The target is a type II toxin-antitoxin system HicA family toxin from Cyanophyceae.

Target sequence: MPKKIRELKQMLRKAGFIQKPGKGSHTNWTHFLYSGRVTVSGKDKTDAKPYQEKEVIKAIQEVSRKQENEEN

Starting antibody Fv, numbered sequentially along each chain: VH: QVQLVQSGAEVKKPGSSVKVSCKASGGSFSDSYFSWVRQAPGQGLEYLGEVDVNDGYTNYNKKFKGRVTITADKSTSTAYMELSSLRSEDTAVYYCARGTRSRRSSSLALAYWGQGTMVTVSS VL: DVVMTQSPLSLPVTLGQPASISCRSSQSSPLFKLLNSLNWFQQRPGQSPRRLIYKISNRASGVPDRFSGSGSGTDFTLKISRVEAEDVGVYYCMQDGIDTITFGQGTKLEIK

Predicted complex (target, then binder):
Amino acid sequence: MPKKIRELKQMLRKAGFIQKPGKGSHTNWTHFLYSGRVTVSGKDKTDAKPYQEKEVIKAIQEVSRKQENEEN
Amino acid sequence: QVQLVQSGAEVKKPGSSVKVSCKASGGSFSDSYFSWVRQAPGQGLEYLGEVDVNDGYTNYNKKFKGRVTITADKSTSTAYMELSSLRSEDTAVYYCARGTRSRRSSSLALAYWGQGTMVTVSS
Amino acid sequence: DVVMTQSPLSLPVTLGQPASISCRSSQSSPLFKLLNSLNWFQQRPGQSPRRLIYKISNRASGVPDRFSGSGSGTDFTLKISRVEAEDVGVYYCMQDGIDTITFGQGTKLEIK
Repeated sequence: MPKKIRELKQMLRKAGFIQKPGKGSHTNWTHFLYSGRVTVSGKDKTDAKPYQEKEVIKAIQEVSRKQENEEN
Repeated sequence: QVQLVQSGAEVKKPGSSVKVSCKASGGSFSDSYFSWVRQAPGQGLEYLGEVDVNDGYTNYNKKFKGRVTITADKSTSTAYMELSSLRSEDTAVYYCARGTRSRRSSSLALAYWGQGTMVTVSS
Repeated sequence: DVVMTQSPLSLPVTLGQPASISCRSSQSSPLFKLLNSLNWFQQRPGQSPRRLIYKISNRASGVPDRFSGSGSGTDFTLKISRVEAEDVGVYYCMQDGIDTITFGQGTKLEIK
């Protein structure tokens, strides 16, 4: 059950990432607690590739972990 | 300090439209979400949709498909919700609520609430 | 579509006694687990809702420590260790999902 590119962007958005425009169909997503950025390529209605899902999930997990540390 | 001040009460006839404003102060407007939630008399909370001011993304509750439009104006720091084709069952208090993005918390929808705007739909 | 079910819907409590409100989601998704997006709101009579708890167990700024949230999977709980008169109102759980926000039906807390 691949997610759509739109859904990956929504996951990032709900985790607090801010979208910055990129080249072509690329978007760049940043968060204060995330070193670097997450680049999501492809049109909203197309299926995401497995590596895109993994990258998004890893980024959200890193931010969530860092937020727990700052909350404590 | 974050504040949300909504426009005043409205009385509308069935079939018309209403547009409620939500003036925001404090924080970064362009980094915010604005969500709209309504509450019919004696009932619970019902989500209408949201706009992400950063990139203009909107999401709408399917129940209201085609009748709700949510926008934001960066120059006035104001979010708007327009509901068309009004019916008597649309009588409710309409709330705007602001989500935040910060180092200390994720994107938390509905962190700050406006005072509500009563919309009465009657003939 | 996720349904959030609260129990009880009406909760009369004696002042100074504990109170507990249950919230169950109809399903758990990978995104929900990832974001811990379960929230609790309080609406006092005649007022706008205010956020009490975010991410299952974190108190919002200014919320007294007698309020606590817990849970996992599909089962979540809001507890008030000692109910005070100012706690009268309706309490809502809420899940922030990808495509929509879903509220529970509300639990009306009153002093008996």

Nothing here was measured; all structures and outcomes are computed predictions.

## Design 1: heavy-chain S107V

Heavy-chain S107V in CDR-H3 left predicted binding essentially unchanged. The serine had no consistent target contact, whereas valine lay against target K14 and shared a backbone hydrogen bond with it. These contacts brought no clear benefit, so the starting design remained the baseline.

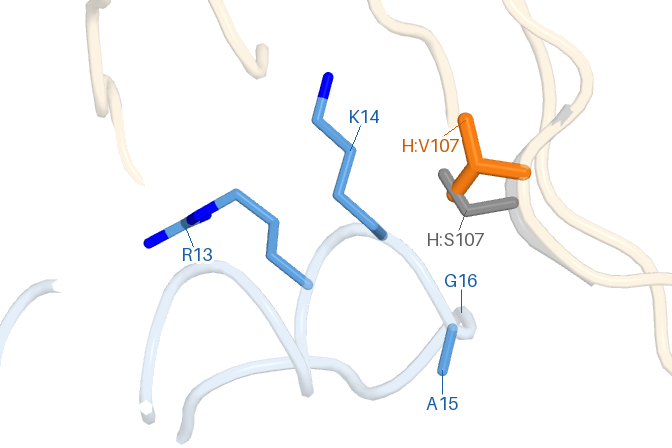
Heavy-chain S107V near target R13, K14, A15 and G16, with the old side chain gray, the new one orange and the target's residues blue. Throughout, dashed lines are the polar contacts of just the one model drawn; only those that persist from model to model count as bonds in the text.

## Design 2: heavy-chain S102T, light-chain G97D

Combining heavy-chain S102T (CDR-H3) with light-chain G97D (CDR-L3) made predicted binding stronger, and both entered the baseline. The local contacts did not explain why: threonine lost serine's faint contact with target H31 and F32, while aspartate, like glycine, only grazed target K14. Elsewhere, heavy-chain D55 gained a hydrogen bond to target Q19, and heavy-chain Y33 switched its bond from target R13 to K14.

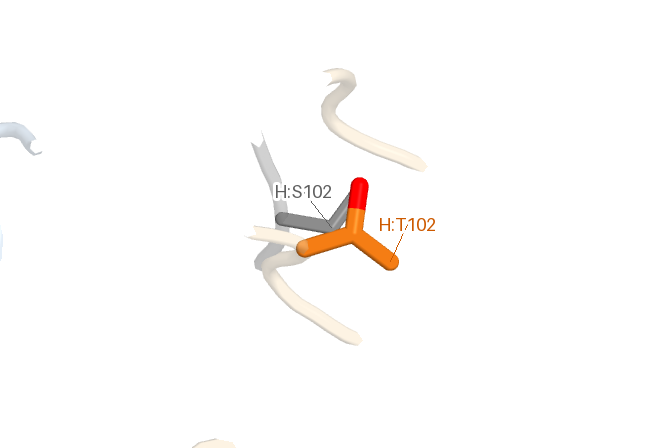
Heavy-chain S102T, with no target residue close enough to draw.

## Design 3: light-chain L31F/L35F

Predicted binding was weaker with light-chain L31F/L35F in CDR-L1, and the pair was dropped. Light-chain F31 still met target M11 and K14, while light-chain F35 kept target A15 but traded K14 for I60. The bulkier rings may have fitted less comfortably than leucines, though neither was tested alone.

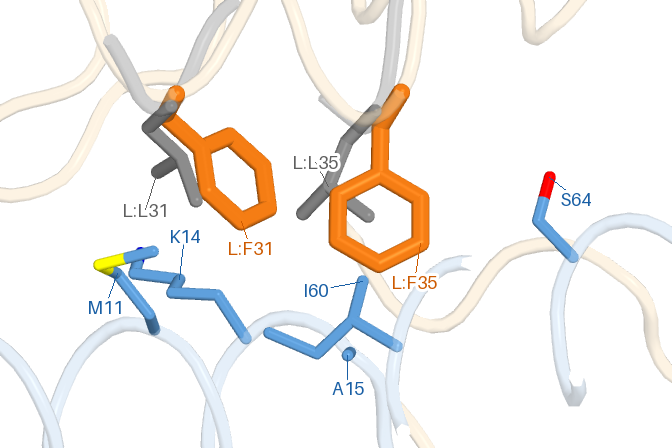
Light-chain L31F/L35F beside target M11, K14, A15, I60 and S64.

## Design 4: light-chain N58H

Light-chain N58H in CDR-L2 made no appreciable difference to predicted binding and was not kept. Unlike asparagine, histidine reached the target, hydrogen-bonding to its E68 and resting against its E71. Polar contacts near a chain end may gain little over contact with water.

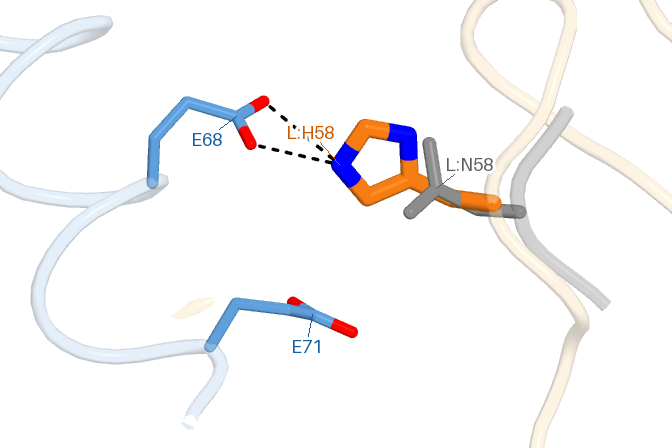
Light-chain N58H with target E68 and E71.

## Design 5: heavy-chain D55L/L108V

Heavy-chain D55L/L108V weakened predicted binding, so the baseline stood. In CDR-H2, aspartate had formed a salt bridge with target R13 and a hydrogen bond with Q19. Leucine touched both, and target W29, but could supply neither bond. In CDR-H3, the shorter valine lost leucine's contact with target K14. Either loss could have been responsible.

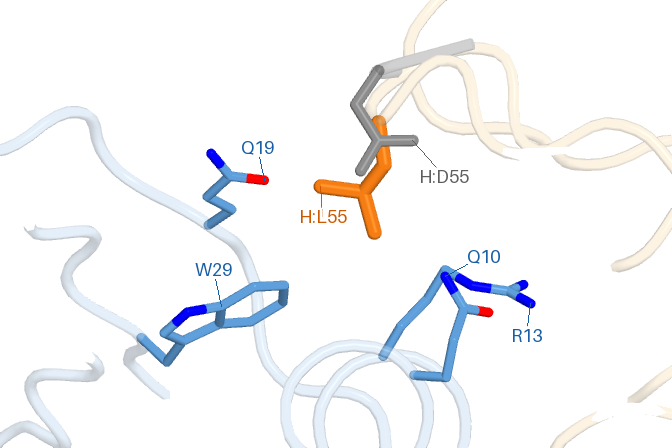
Heavy-chain D55L near target Q10, R13, Q19 and W29, with the old binder overlaid on the new pose.

## Design 6: heavy-chain T100I

With heavy-chain T100I, predicted binding was stronger, and this became the baseline. Neither residue made steady target contact, but further along CDR-H3, heavy-chain R103 gained a backbone hydrogen bond to target Q67, and heavy-chain R104 and S105 engaged target E71. Isoleucine may have helped indirectly by shaping the loop.

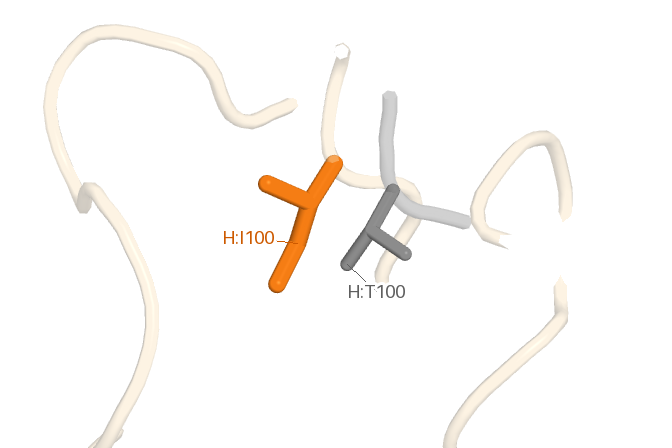
Heavy-chain T100I, with no target residue near enough to show.

## Design 7: heavy-chain D31N, light-chain D96Y

Heavy-chain D31N (CDR-H1) plus light-chain D96Y (CDR-L3) strengthened predicted binding, and both were carried forward. Asparagine settled against target I18, which aspartate had only brushed. Tyrosine gave up the salt bridge to target K14 but stayed against that lysine, whose long hydrocarbon stem can suit an aromatic ring. The two contributions could not be separated.

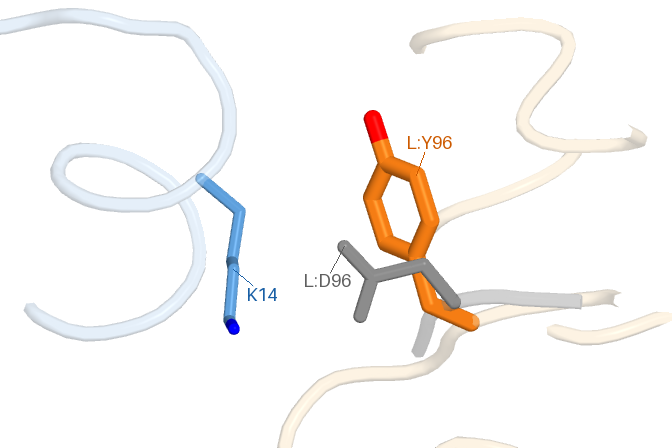
Light-chain D96Y beside target K14.

## Design 8: heavy-chain T102S/R103S

Heavy-chain T102S/R103S in CDR-H3 gave weaker predicted binding and was discarded. The arginine had lain along target F32 and L33, with a salt bridge to E70 and a backbone hydrogen bond to Q67; serine kept only the F32 contact. The threonine had scarcely reached the target, making the arginine the likelier loss, although this design did not isolate it.

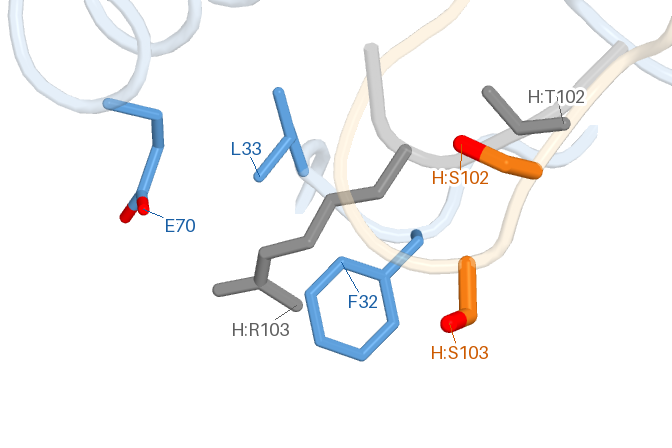
Heavy-chain T102S/R103S near target F32, L33 and E70.

## Design 9: light-chain P30E

Predicted binding stayed about level after light-chain P30E in CDR-L1, and the baseline was retained. Glutamate formed a salt bridge with target K3, which proline had only skimmed. That lysine lay in a loop near the N-terminus, where flexibility may have limited the bridge's value.

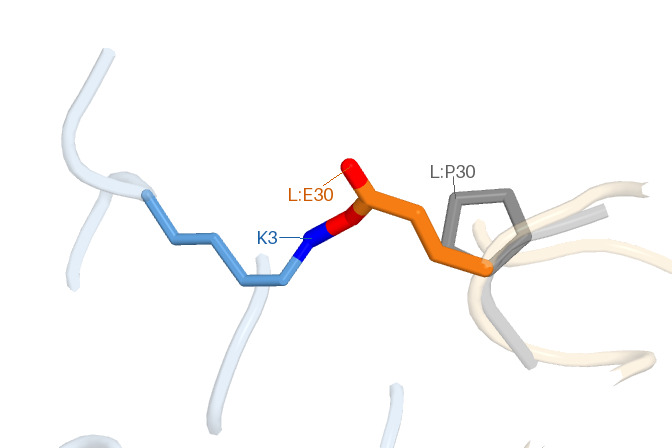
Light-chain P30E with target K3.

## Design 10: light-chain L34A

Light-chain L34A in CDR-L1 made predicted binding much weaker and was rejected. Leucine had covered I57, I60 and Q61 on one face of a target helix, while alanine only just reached I60. A methyl group was probably too small to bury this largely hydrophobic patch.

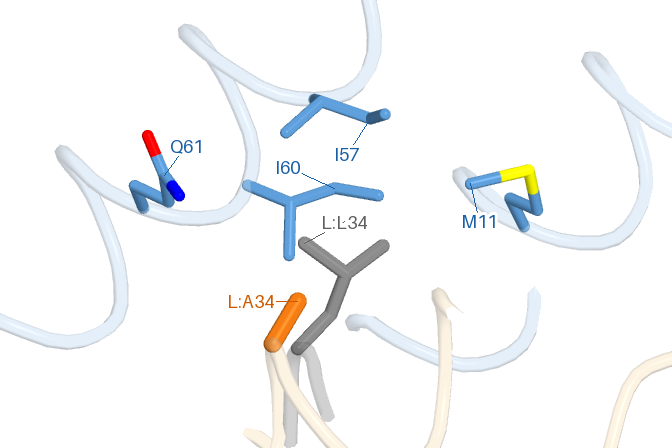
Light-chain L34A facing target M11, I57, I60 and Q61.

## Design 11: heavy-chain R103V

Heavy-chain R103V led to weaker predicted binding, so arginine stayed. Valine held on to target F32 but lost L33, the Q67 hydrogen bond and the E70 salt bridge. A short hydrophobic side chain apparently could not replace arginine's combination of reach and charge.

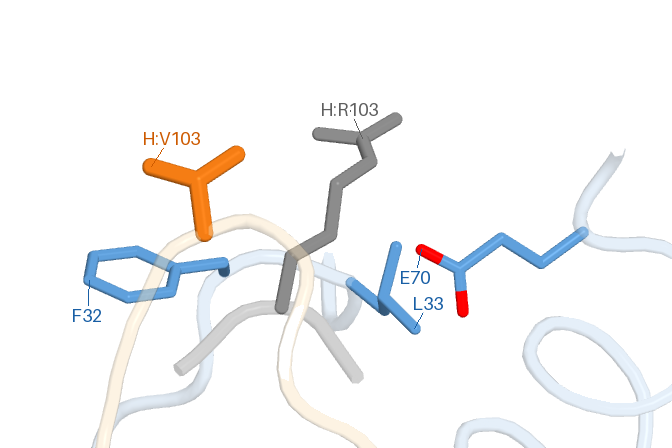
Heavy-chain R103V beside target F32, L33 and E70.

## Design 12: heavy-chain R101Y

For heavy-chain R101Y in CDR-H3, predicted binding was far weaker, and the baseline held. Arginine had hydrogen-bonded to the backbone of target R13 and F17 while lying across G16 and I18. Tyrosine merely leaned on target R13, and the binding pose shifted. Its rigid ring and lone hydroxyl presumably could not reproduce the bonding of a guanidinium group.

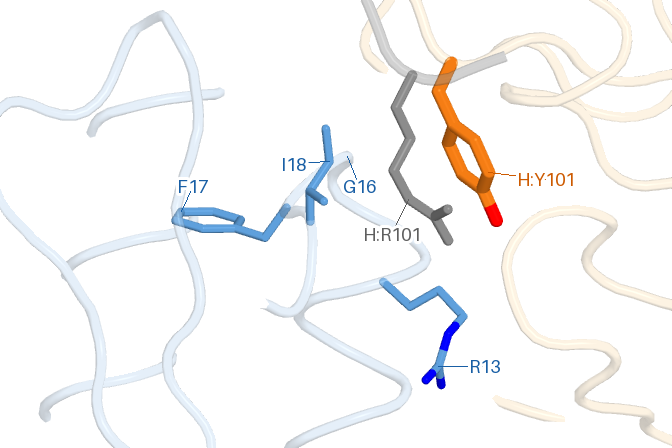
Heavy-chain R101Y near target R13, G16, F17 and I18.

## Design 13: light-chain L34K

Light-chain L34K greatly weakened predicted binding and was set aside. Leucine's packing against target I57, I60 and Q61 dwindled to a glancing contact with I57. Lysine had ample length, so the patch seemed to need nonpolar character as well as size.

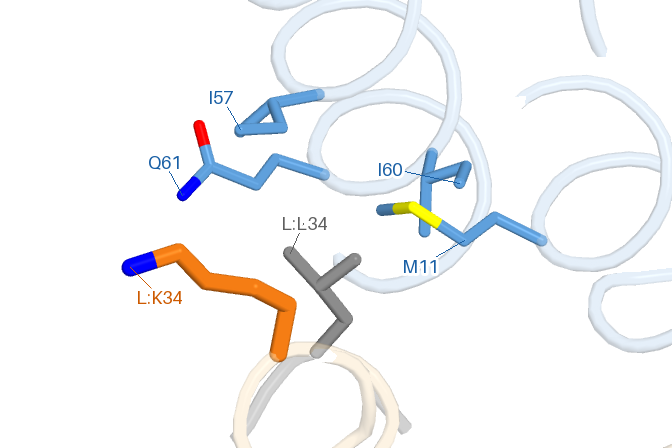
Light-chain L34K with target M11, I57, I60 and Q61.

## Design 14: heavy-chain S106T, light-chain L34Y

Pairing heavy-chain S106T with light-chain L34Y produced weaker predicted binding, and neither was kept. The CDR-H3 threonine, like serine, hardly reached target E71. Tyrosine retained target I57 and Q61 and added a backbone hydrogen bond to S64, but lost I60. Partial coverage of the helix may explain why the penalty was milder than with alanine or lysine.

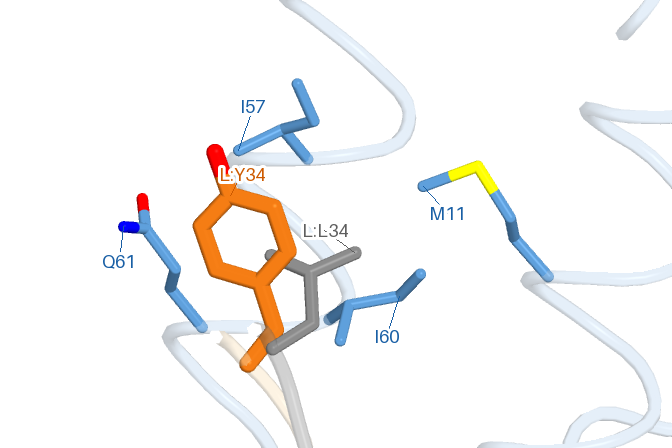
Light-chain L34Y beside target M11, I57, I60 and Q61.

## Design 15: heavy-chain E50A, light-chain I98V

Predicted binding became much weaker with heavy-chain E50A (CDR-H2) and light-chain I98V (CDR-L3), so both were dropped. Alanine removed the remaining salt bridge to target K14. Valine still touched target Q10 but lost E7 and M11, and its backbone hydrogen bond moved from Q10 to K14. Lost charge pairing, reduced packing or both could account for the result.

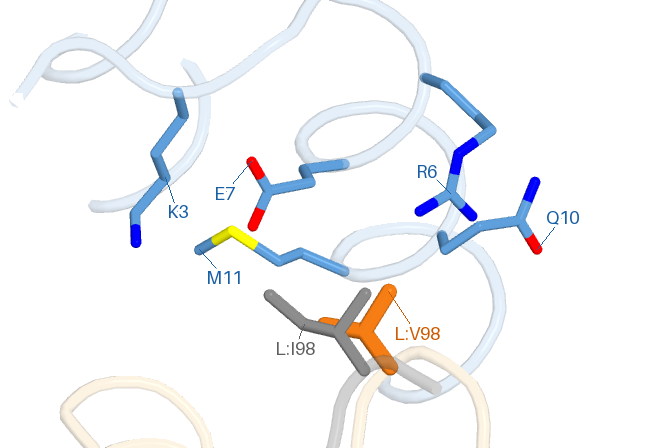
Light-chain I98V near target K3, R6, E7, Q10 and M11.

## Design 16: heavy-chain S28T

Heavy-chain S28T had no clear effect on predicted binding and was not adopted. Neither residue at this CDR-H1 position made lasting contact with the target, consistent with a conservative substitution outside the interface.

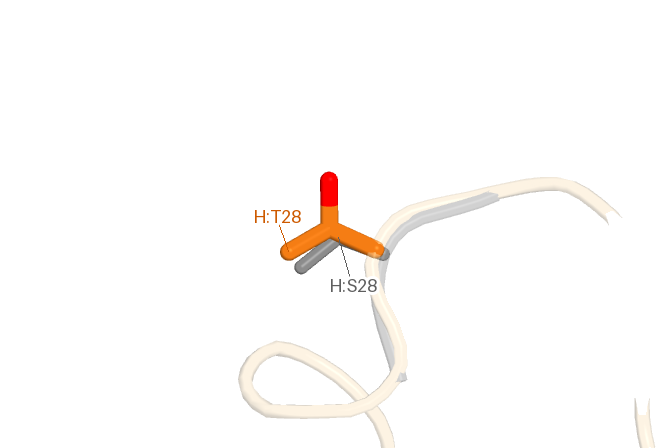
Heavy-chain S28T, with no target residue within drawing range.

## Design 17: heavy-chain R103H

After heavy-chain R103H, predicted binding was weaker, leaving the baseline in place. Like serine and valine, histidine kept target F32 but lost L33, Q67 and E70. Being shorter than arginine and mostly uncharged at neutral pH, it was probably a poor partner for the glutamate.

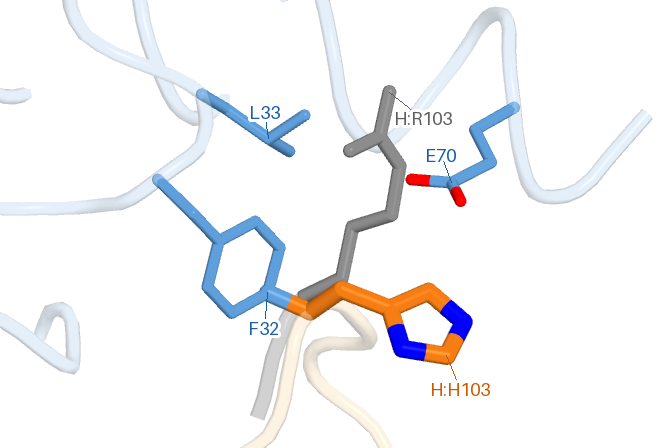
Heavy-chain R103H with target F32, L33 and E70.

## Design 18: heavy-chain R101L

Heavy-chain R101L left predicted binding far weaker and was discarded. Leucine could not make arginine's hydrogen bonds to the backbone of target R13 and F17, and only grazed G16 and I18. Together with the tyrosine result, this suggested that bulk alone was insufficient here.

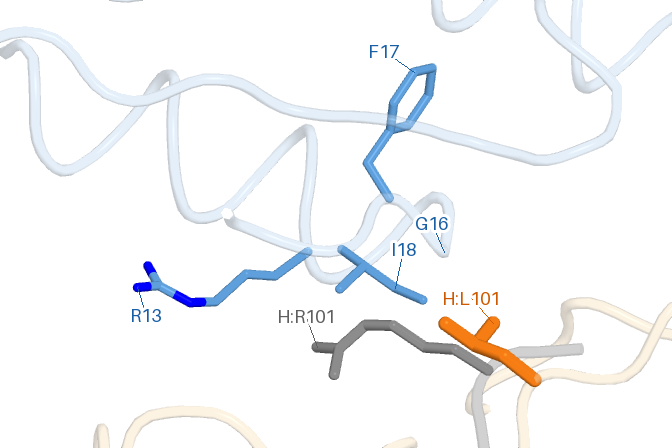
Heavy-chain R101L beside target R13, G16, F17 and I18.

## The final design and what the predictions favor

The best overall was design 7, carrying heavy-chain D31N/T100I/S102T and light-chain D96Y/G97D. Its predicted binding was much stronger than the starting design's, and its interface was modelled with confidence.

Final sequence: VH: QVQLVQSGAEVKKPGSSVKVSCKASGGSFSNSYFSWVRQAPGQGLEYLGEVDVNDGYTNYNKKFKGRVTITADKSTSTAYMELSSLRSEDTAVYYCARGIRTRRSSSLALAYWGQGTMVTVSS VL: DVVMTQSPLSLPVTLGQPASISCRSSQSSPLFKLLNSLNWFQQRPGQSPRRLIYKISNRASGVPDRFSGSGSGTDFTLKISRVEAEDVGVYYCMQYDIDTITFGQGTKLEIK

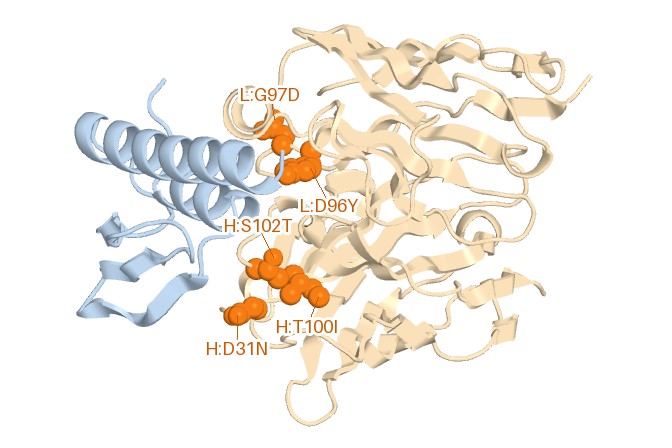
The whole final complex, with the target pale blue, the binder pale orange and the side chains that differ from the start as orange spheres.

The predictions most clearly favor keeping three side chains. Heavy-chain 101 needs arginine's long hydrogen-bond donor for the backbone of target R13 and F17. Heavy-chain 103 also prefers arginine, spanning target F32 and L33 and pairing with E70. Light-chain 34 needs a medium-sized aliphatic residue, here leucine, against target I57, I60 and Q61.

Evidence from paired substitutions is less certain. It favors acidic residues at heavy-chain 50 and 55, facing target K14 and R13 respectively, along with leucines at light-chain 31 and 35 and heavy-chain 108, and isoleucine at light-chain 98. Among the adopted substitutions, only heavy-chain T100I strengthened predicted binding in isolation, apparently by supporting CDR-H3; the others are best kept in their pairs.

The predictions argue against replacing either arginine, putting a tiny, charged or aromatic residue at light-chain 34, or enlarging both neighboring leucines to phenylalanine. They also give little reward for extra polar contacts near the target's termini alone, favoring designs that preserve close aliphatic packing, the central salt bridges and hydrogen bonds to the target's backbone.